The starting design was a 78-residue helical minibinder modelled against a ParE-like toxin, from a type II ParDE toxin-antitoxin system of the Bacteroidota/Chlorobiota group. All structures and binding effects here were computed from modelled interfaces, and none was measured.

Target sequence: MNFDVLVEPLAKEDIQQAIIFYEERKEGLGKESELELHHYFKILETNPFFQIKYDSVHCLPLKKFPFMIHFTLNEEYRKVIVRAVFHTSRNPQEWGTR

Starting design: GIDEDLSEEVKEIIAEPIRGWLKQAIKVLKKFLKKQKDPKKRKRIKKLIKLFKKLKKNPLEFTPEQMLAFKEVYKDNQ

Computed backbone of the complex, before any changes:
């Protein structure tokens, strides 16, 4: 019953920028944020149904770092498509348009 | 939510961008409020502005659900 988690290029860019943001400010902190994000991606492989939903987009907030994973779910093909990873290092307007 | 056992240095690294985000989000919401005519939508915007102003004083209480609330309001006011 596992889902394939696929991260779109723009979401990969979101993640990389947030990791760099933290690592520039304290060595190792970017890695800590990446590890928490990885933990949540593993959760999505087995339980993509735990989320806050609007329209067809599912939202999964992280607990330690201020990330929010936005994904769409294709149950027929067992795919989770991560469309964006919101982080407070981005302007609210950038978030609002995606 | 930020873990309580994080160092004070790490807490500030996390808190500062949250304060900046909230400051900018309030500016956006105020622009929407000037243009919005629907009393129910205006009330929702005002409520969110009030909440975000409060959170600037305690940024580590900011939650991702509040980010989602902002996105929903943004979508309704584009």
């Amino acid at each position: 019953m596992n889902f394939d988690v696929l991260v779109e290029p723009l979401a990969k860019e979101d993640i990389q920028q947030a990791i760099i943001f933290y690592e520039e400010r304290k060595e190792g902190l970017g890695k800590e944020s990446e590890l928490e994000l990885h933990h949540y991606f593993k959760i999505l492989e087995t339980n993509p149904f735990f989320q806050i939903k609007y329209d067809s987009v599912h939202c999964l907030p992280l607990k330690k770092f201020p990330f929010m994973i936005h994904f769409t779910l294709n149950e027929e093909y067992r795919k989770v498509i991560v469309r964006a990873v919101f982080h407070t290092s981005r302007n609210p307007q950038e978030w609002g348009t995606r | 939510g930020i873990d309580e056992d994080l160092s004070e240095e790490v807490k500030e690294i996390i808190a500062e961008p949250i304060r900046g985000w909230l400051k900018q989000a309030i500016k956006v919401l105020k622009k929407f409020l000037k243009k919005q005519k629907d009393p129910k939508k205006r009330k929702r915007i005002k409520k969110l502005i009030k909440l975000f102003k409060k959170l600037k004083k305690n940024p580590l209480e900011f939650t991702p659900e509040q980010m989602l609330a902002f996105k929903e309001v943004y979508k309704d006011n584009q």

The binder's first helix ran from the target's Tyr22, Lys26 and Leu29, past Phe65, Pro66 and Thr88, to Pro92. Its third helix lay across the target's strand residues Cys59, Met68 and Phe86 and reached Tyr54 and Trp95. Each round altered the incumbent, the best design up to that point.

## Round 1

E9Q lowered predicted affinity. The binder's Glu9, in the first helix, had formed a salt bridge with target Lys26, whereas glutamine only grazed Arg25 and Lys26. The two side chains are similar in size, so the missing charge was the likely cause.

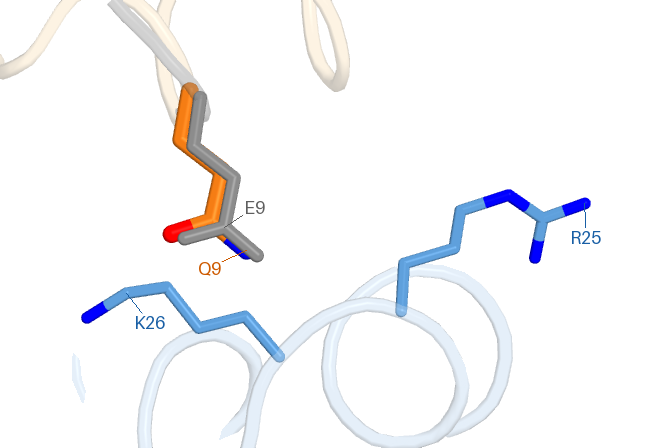
E9Q beside target Arg25 and Lys26, with the old side chain gray, the new one orange and target residues blue. In every panel, a dashed line is a polar contact in that particular model; the text goes by what most predictions agree on, which may be fewer bonds.

## Round 2

The calculation disfavored I18L. Both isomers rested against target Thr88 from the first helix, so the contacts did not explain the difference.

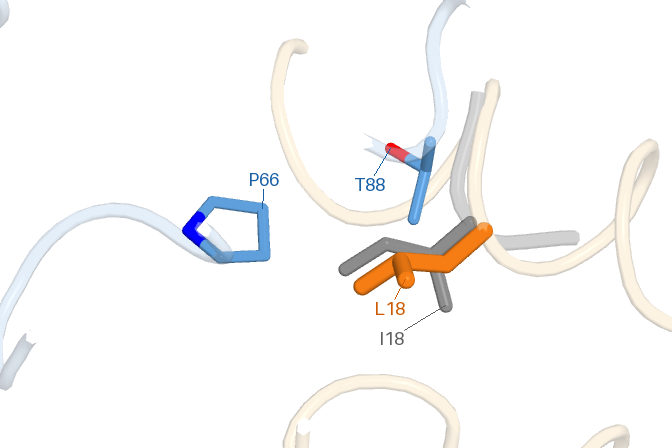
I18L with target Pro66 and Thr88.

## Round 3

With G1I, I2S, I14L and Q24N together, predicted affinity decreased. The binder's new Ile1 hydrogen-bonded to target Lys63, backbone to backbone, but Ser2 found no lasting partner. Leu14 kept target Phe65 while exchanging Pro66 for Tyr22, and Asn24 stayed on Pro92. No single replacement could be blamed.

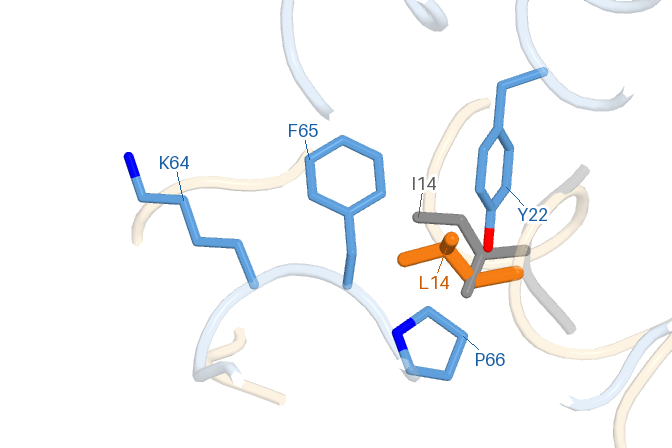
I14L among target Tyr22, Lys64, Phe65 and Pro66.

## Round 4

Q24M, F62I, L68R and Q78R were jointly disfavored by the calculation. Binder position 62 lost target Thr88, Met24 stayed on Pro92, and Arg78 merely brushed Gly96. In the third helix, Arg68 traded target Tyr54 for Ile52 and brought a charge beside Cys59 and Met68, a nonpolar patch that may have suited leucine better.

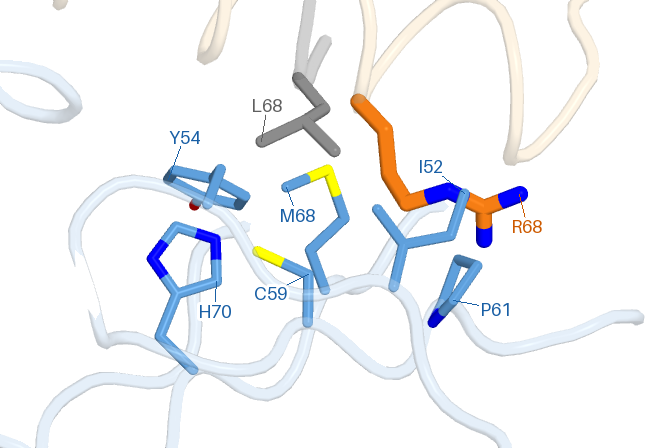
L68R with target Ile52, Tyr54, Cys59, Pro61, Met68 and His70.

## Round 5

Predicted affinity was higher with P17G. The binder's proline had pressed against target Phe21 and Thr88, which glycine hardly reached. Elsewhere, binder Ile18 gained target Pro66, Met67 gained Met68, and Tyr74 hydrogen-bonded to the Gln93 backbone. Removing a rigid ring from the middle of the first helix may have let the binder settle differently. This design became the incumbent.

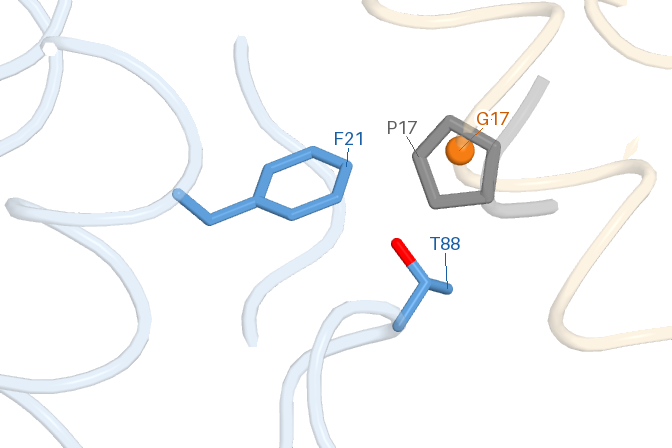
P17G opposite target Phe21 and Thr88.

## Round 6

The calculation favored the combination of I18V, P64S, A69L and K71Y. In the third helix, Lys71 had touched target Tyr54 and bonded to the Trp95 backbone. Tyr71 nestled among target Tyr54, Met68, His70, Phe86 and Trp95, hydrogen-bonding to Tyr54 and the Arg98 backbone. Binder Ser64 kept target Pro61 and added hydrogen bonds to the backbone of Leu62 and Phe67, which proline cannot donate.

Binder Val18 made only faint contact and Leu69 nothing steady. The tyrosine and serine were plausible sources of the gain, though neither was tested alone. All four replacements were carried forward.

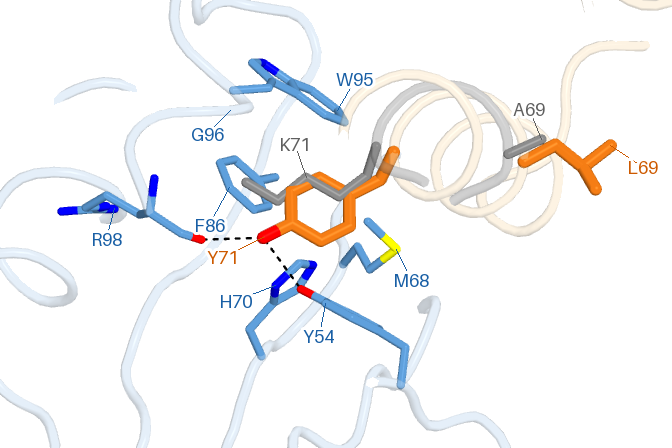
K71Y and A69L, with target Tyr54, Met68, His70, Phe86, Trp95 and Arg98.

## Round 7

E16F, F62K, M67N and Y71F gave much lower predicted affinity. Binder Met67 had lain among target Pro66, Phe67, Met68, Phe86, His87 and Trp95; the shorter, polar asparagine held none of them. Phe71, lacking the hydroxyl, lost the hydrogen bonds to target Tyr54 and Arg98. The binder also gave up position 16's salt bridge to Arg25 and position 62's contact with Thr88.

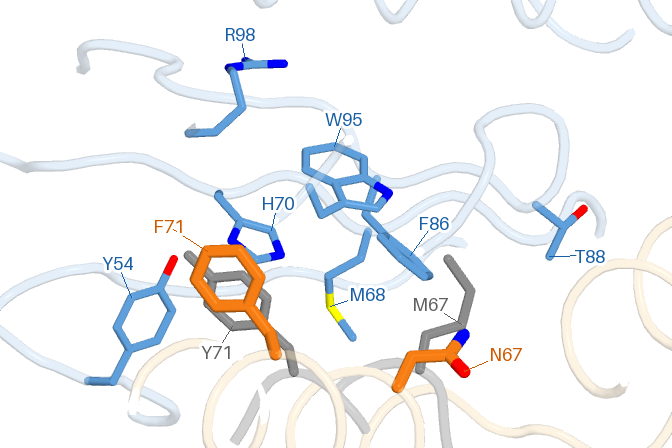
Y71F and M67N near target Tyr54, Met68, His70, Phe86, Thr88, Trp95 and Arg98.

## Round 8

L6Y, A25L and S64D were strongly disfavored by the calculation. No reliable binding arrangement emerged, leaving the new contacts unknown. In the incumbent, Leu6 had touched target Lys64 and Ala25 had touched Pro92. Ser64 had bonded to the target backbone, and aspartate may have fitted poorly there because it cannot normally donate a side-chain hydrogen bond.

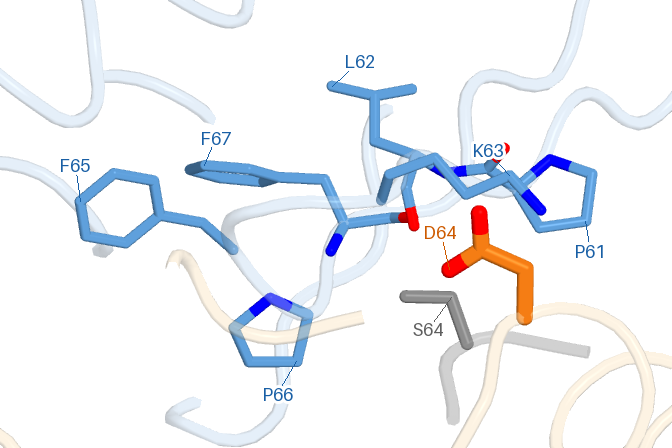
S64D, laid onto the earlier design's pose, by target Pro61, Leu62, Phe65 and Phe67.

## Round 9

Predicted affinity increased with L6F, Q24N and Y74V. In the binder's opening loop, Phe6 retained target Lys64 and also reached Phe65, plausibly through its broader ring. Asn24 remained on target Pro92, while Val74 gave up the tyrosine's contacts with Gln93 and only skimmed Gly96. Binder Ser64 gained a hydrogen bond to the Phe65 backbone. The three replacements entered the incumbent together, their separate contributions unresolved.

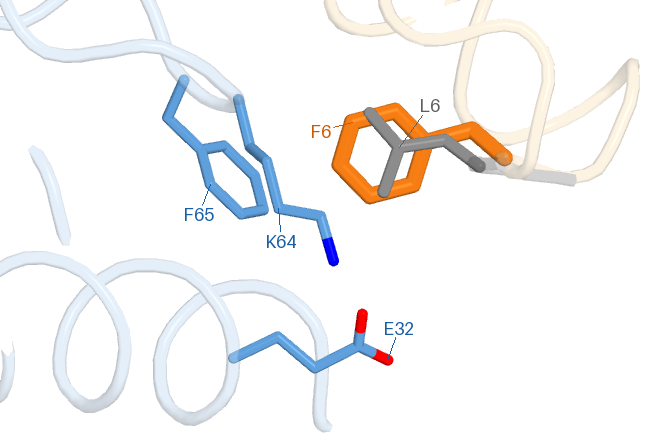
L6F with target Glu32, Lys64 and Phe65.

## Round 10

For I13A, E16A, F70M and Q78N, predicted affinity was lower. Binder Ile13 had spanned target Tyr22, Arg25, Lys26 and Leu29, but alanine reached only Arg25, and Ala16 could not keep the salt bridge to that arginine. Met70 preserved contact with target Pro92 and Trp95, while Asn78 lost the bond to the Gly96 backbone. Thinning the first helix's contact face probably contributed.

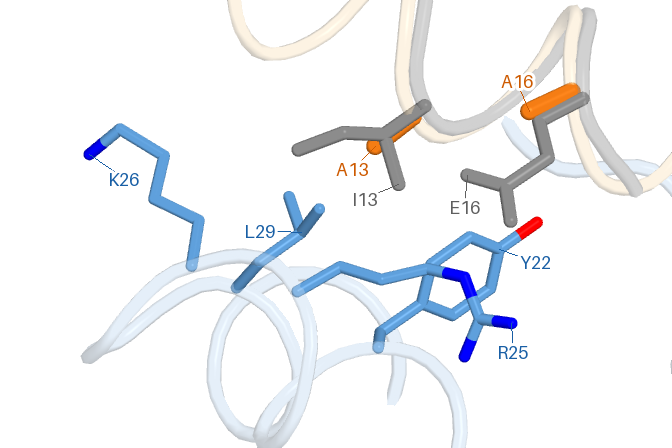
I13A and E16A facing target Tyr22, Arg25, Lys26 and Leu29.

## Round 11

The set F6L, V10S, Y71R and Q78N decreased predicted affinity. Binder Arg71 kept target His70 and Phe86 and bonded to the Trp95 backbone, but lost Tyr54, Cys59, Met68 and Arg98, suggesting that a flexible chain filled this pocket less well than a ring. Ser10 gained a hydrogen bond to target Lys26, Leu6 lost Lys64, and Asn78 loosened from Gly96.

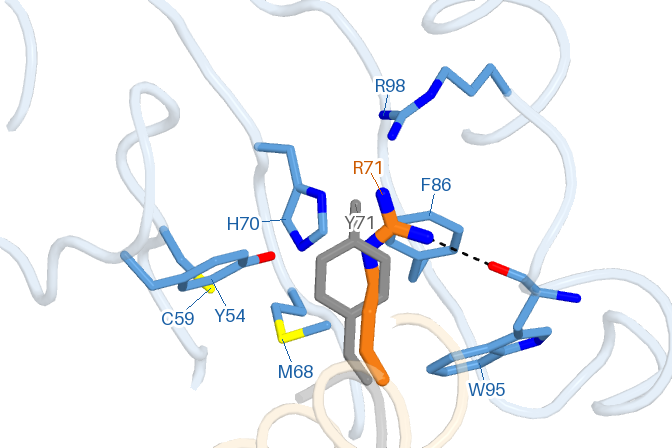
Y71R among target Tyr54, Cys59, Met68, His70, Phe86, Trp95 and Arg98.

## Round 12

F6L, G17P, N24Q and Y71K, all reversions to starting residues, sharply lowered predicted affinity. Binder Lys71 lost target Tyr54, Cys59 and the Arg98 backbone bond, and Leu6 lost Phe65. Pro17 again met target Phe21, and Gln24 stayed on Pro92. The result agreed with the earlier gains without apportioning them.

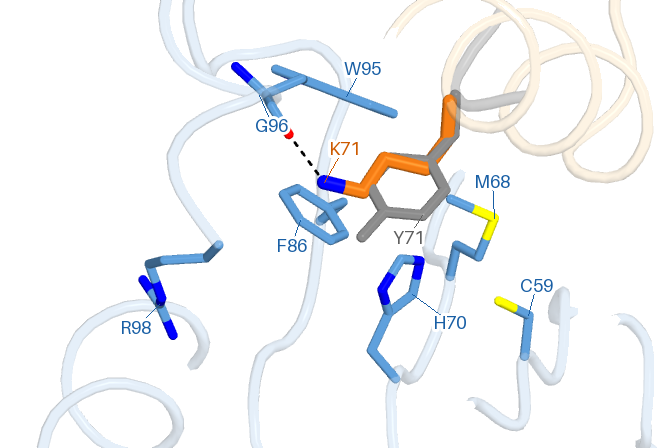
Y71K with target Cys59, Met68, His70, Phe86, Trp95 and Arg98.

## Round 13

The calculation heavily disfavored G17Y, W21R and S64M. It could not place this binder with confidence. The replacements removed binder Trp21's ring from target Thr88, Pro92 and Trp95, took away Ser64's hydroxyl, and put bulk where Gly17 had faced target Phe21. Any of these might have disrupted the fit.

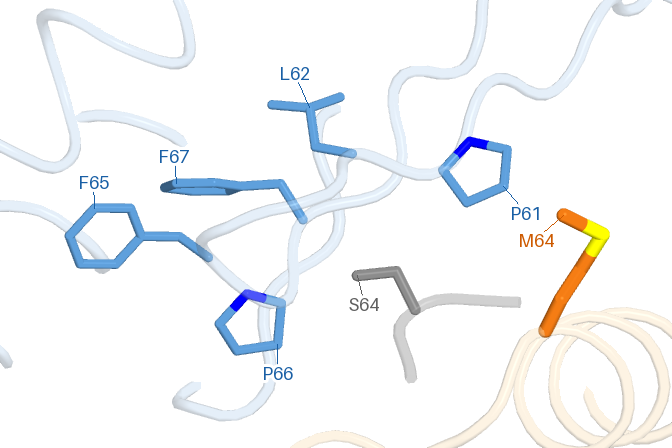
S64M, laid onto the earlier design's pose, beside target Pro61, Leu62, Phe65, Pro66 and Phe67.

## Round 14

Predicted affinity decreased steeply with S64L, M67L and F70V, all in the third helix. Binder Leu64 touched target Pro61 and Leu62 but made none of serine's hydrogen bonds. Leu67 retained only target Trp95, and Val70 lost Trp95 and scarcely reached Pro92. Nonpolar character alone seemed insufficient here, with reach and hydrogen bonding also mattering.

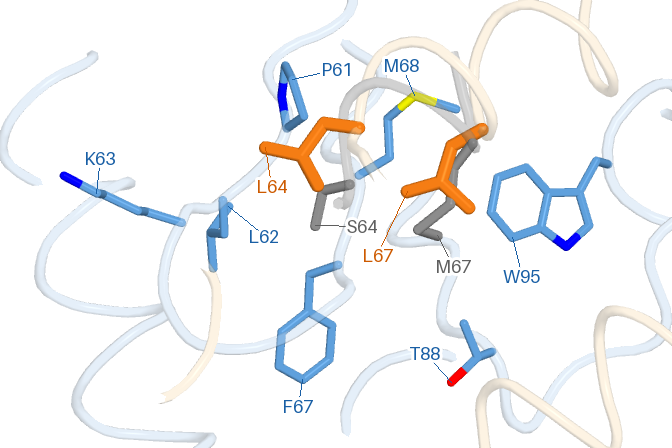
S64L and M67L with target Pro61, Leu62, Phe67, Met68, Thr88 and Trp95.

## Round 15

V10E, V28I, L51K and Y71W yielded lower predicted affinity. Binder Trp71 kept target His70, Phe86 and Trp95 but lost Tyr54, Cys59, Met68 and the Arg98 bond, so a larger ring did not reproduce tyrosine's fit. Glu10 formed a salt bridge with target Lys26, but binder Glu9 lost its own, and the new charge sat near target Glu32. Ile28 added target Pro92, while Lys51 stayed off the interface.

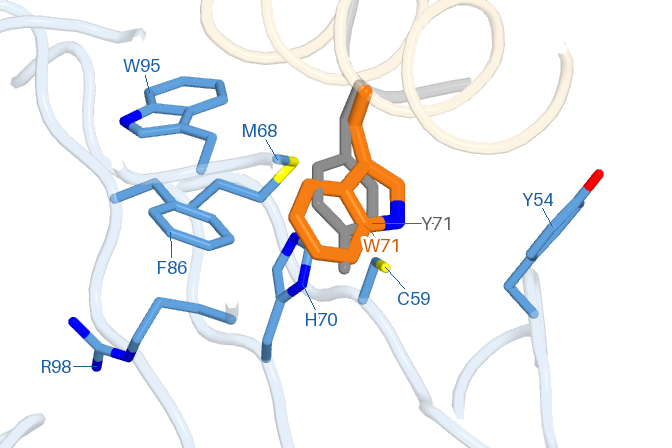
Y71W among target Tyr54, Cys59, Met68, His70, Phe86, Trp95 and Arg98.

## Round 16

With F6Q, I13D and K75Y, predicted affinity was far lower. The binder shifted on the target. Its Asp13 held only target Arg25, a short charged group apparently being a poor substitute for isoleucine. Gln6 left target Lys64 and Phe65 to hydrogen-bond with Lys26, which lost its salt bridge to binder Glu9. Tyr75 kept target Tyr54 but not the Gly96 backbone bond.

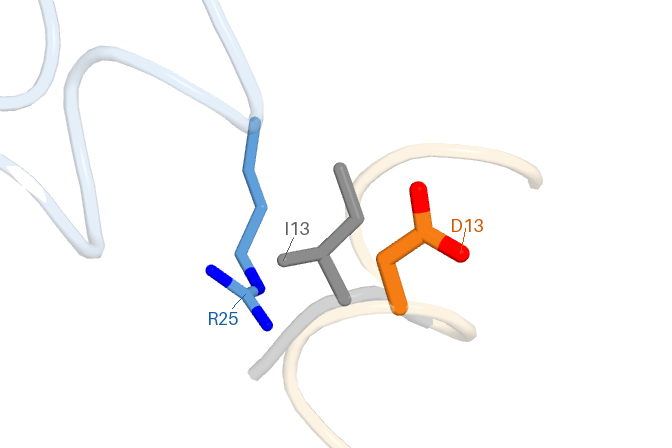
I13D near target Arg25, with the old binder laid onto the new pose.

## Round 17

E9W, A25H and F70W were disfavored by a wide margin in the calculation. Binder Trp9 touched target Lys26 without a salt bridge. His25 and Trp70 both lost target Pro92, as did the unchanged Trp21 and Asn24. The larger side chains may have pushed this part of the binder off the target's helix.

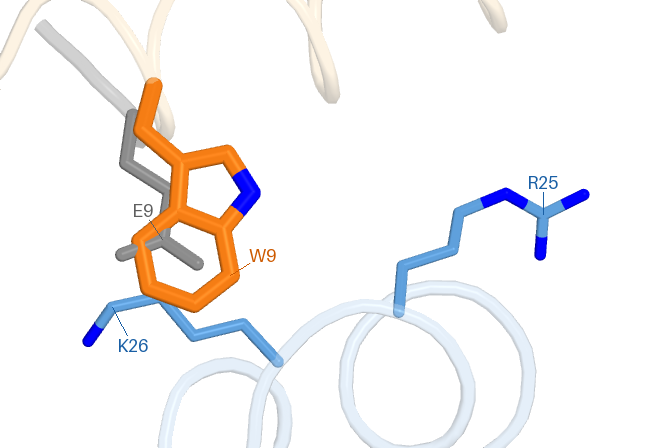
E9W beside target Arg25 and Lys26.

## Round 18

G17D, V28I, S64P and K75P caused a large decrease in predicted affinity. Binder Asp17 made new hydrogen bonds to target Tyr22, His87 and Thr88, though burying a charge may have been costly. Pro64 lost the bonds to the target backbone, and Pro75 lost Tyr54 and Gly96 while possibly distorting the third helix. Ile28 moved from target Gln93 to Pro92.

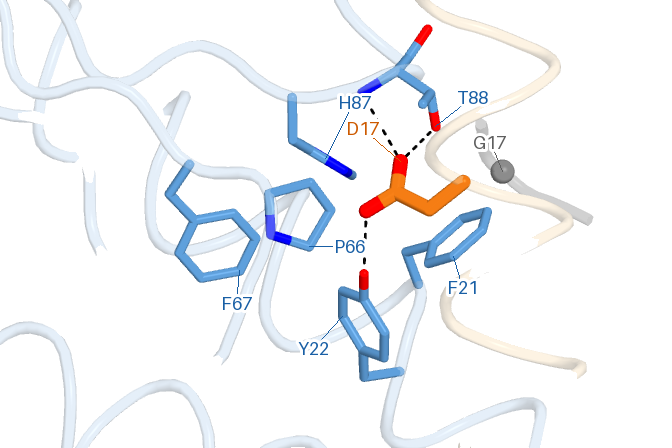
G17D among target Phe21, Tyr22, Pro66, His87 and Thr88.

## Round 19

Predicted affinity was much lower for F6E, E9K, I14P and G17A. Binder Glu6 and Lys9 had no lasting target contacts, the latter putting a positive charge where glutamate had paired with target Lys26. Pro14, a likely helix breaker, lost target Phe65 and Pro66 and joined Ala17 against Phe21.

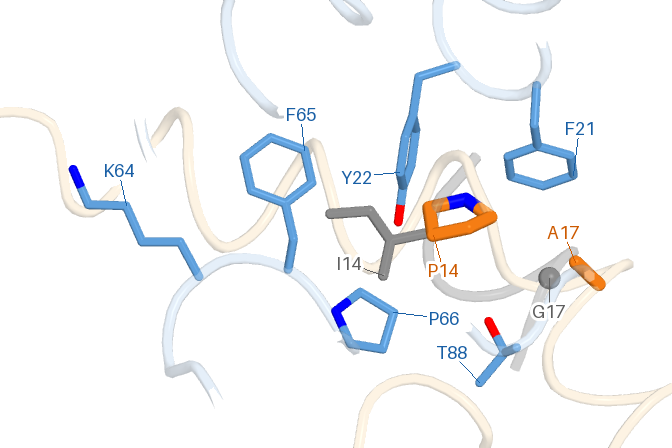
I14P and G17A with target Phe21, Tyr22, Phe65, Pro66 and Thr88.

## The resulting design and its interface

The best design came from round 9 and carried L6F, P17G, I18V, Q24N, P64S, A69L, K71Y and Y74V. Its predicted affinity was far higher than the starting design's, and its interface was modelled with confidence.

Final design: GIDEDFSEEVKEIIAEGVRGWLKNAIKVLKKFLKKQKDPKKRKRIKKLIKLFKKLKKNPLEFTSEQMLLFYEVVKDNQ

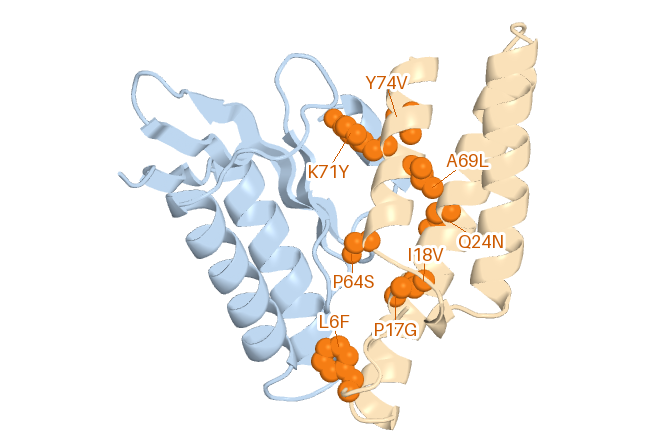
The whole final complex, with the target pale blue, the binder pale orange and side chains that differ from the start as orange spheres.

On the binder's third helix, the predictions favored a small hydrogen-bond donor, Ser64, against the backbone of target Leu62, Phe65 and Phe67. They favored the long, flexible Met67 and nonpolar Leu68 over the strands, and Phe70 against target Pro92 and Trp95. At binder position 71 they favored tyrosine, with a ring to fill the pocket by target His70 and Phe86 and a hydroxyl for hydrogen bonding.

Toward the binder's N-terminus, they favored Phe6 beside target Phe65, and acidic Glu9 and Glu16 opposite Lys26 and Arg25. Nonpolar binder Val10, Ile13 and Ile14 lay between these, with glycine at 17 and Trp21 reaching target Pro92.

The predictions argued against removing the charge at binder position 9, placing leucine at 18, shrinking or charging 13, enlarging 17 or 25, and replacing Ser64, Met67 or Tyr71. Only the effects of E9Q, I18L and P17G were isolated, so the other preferences remained inferences from grouped replacements.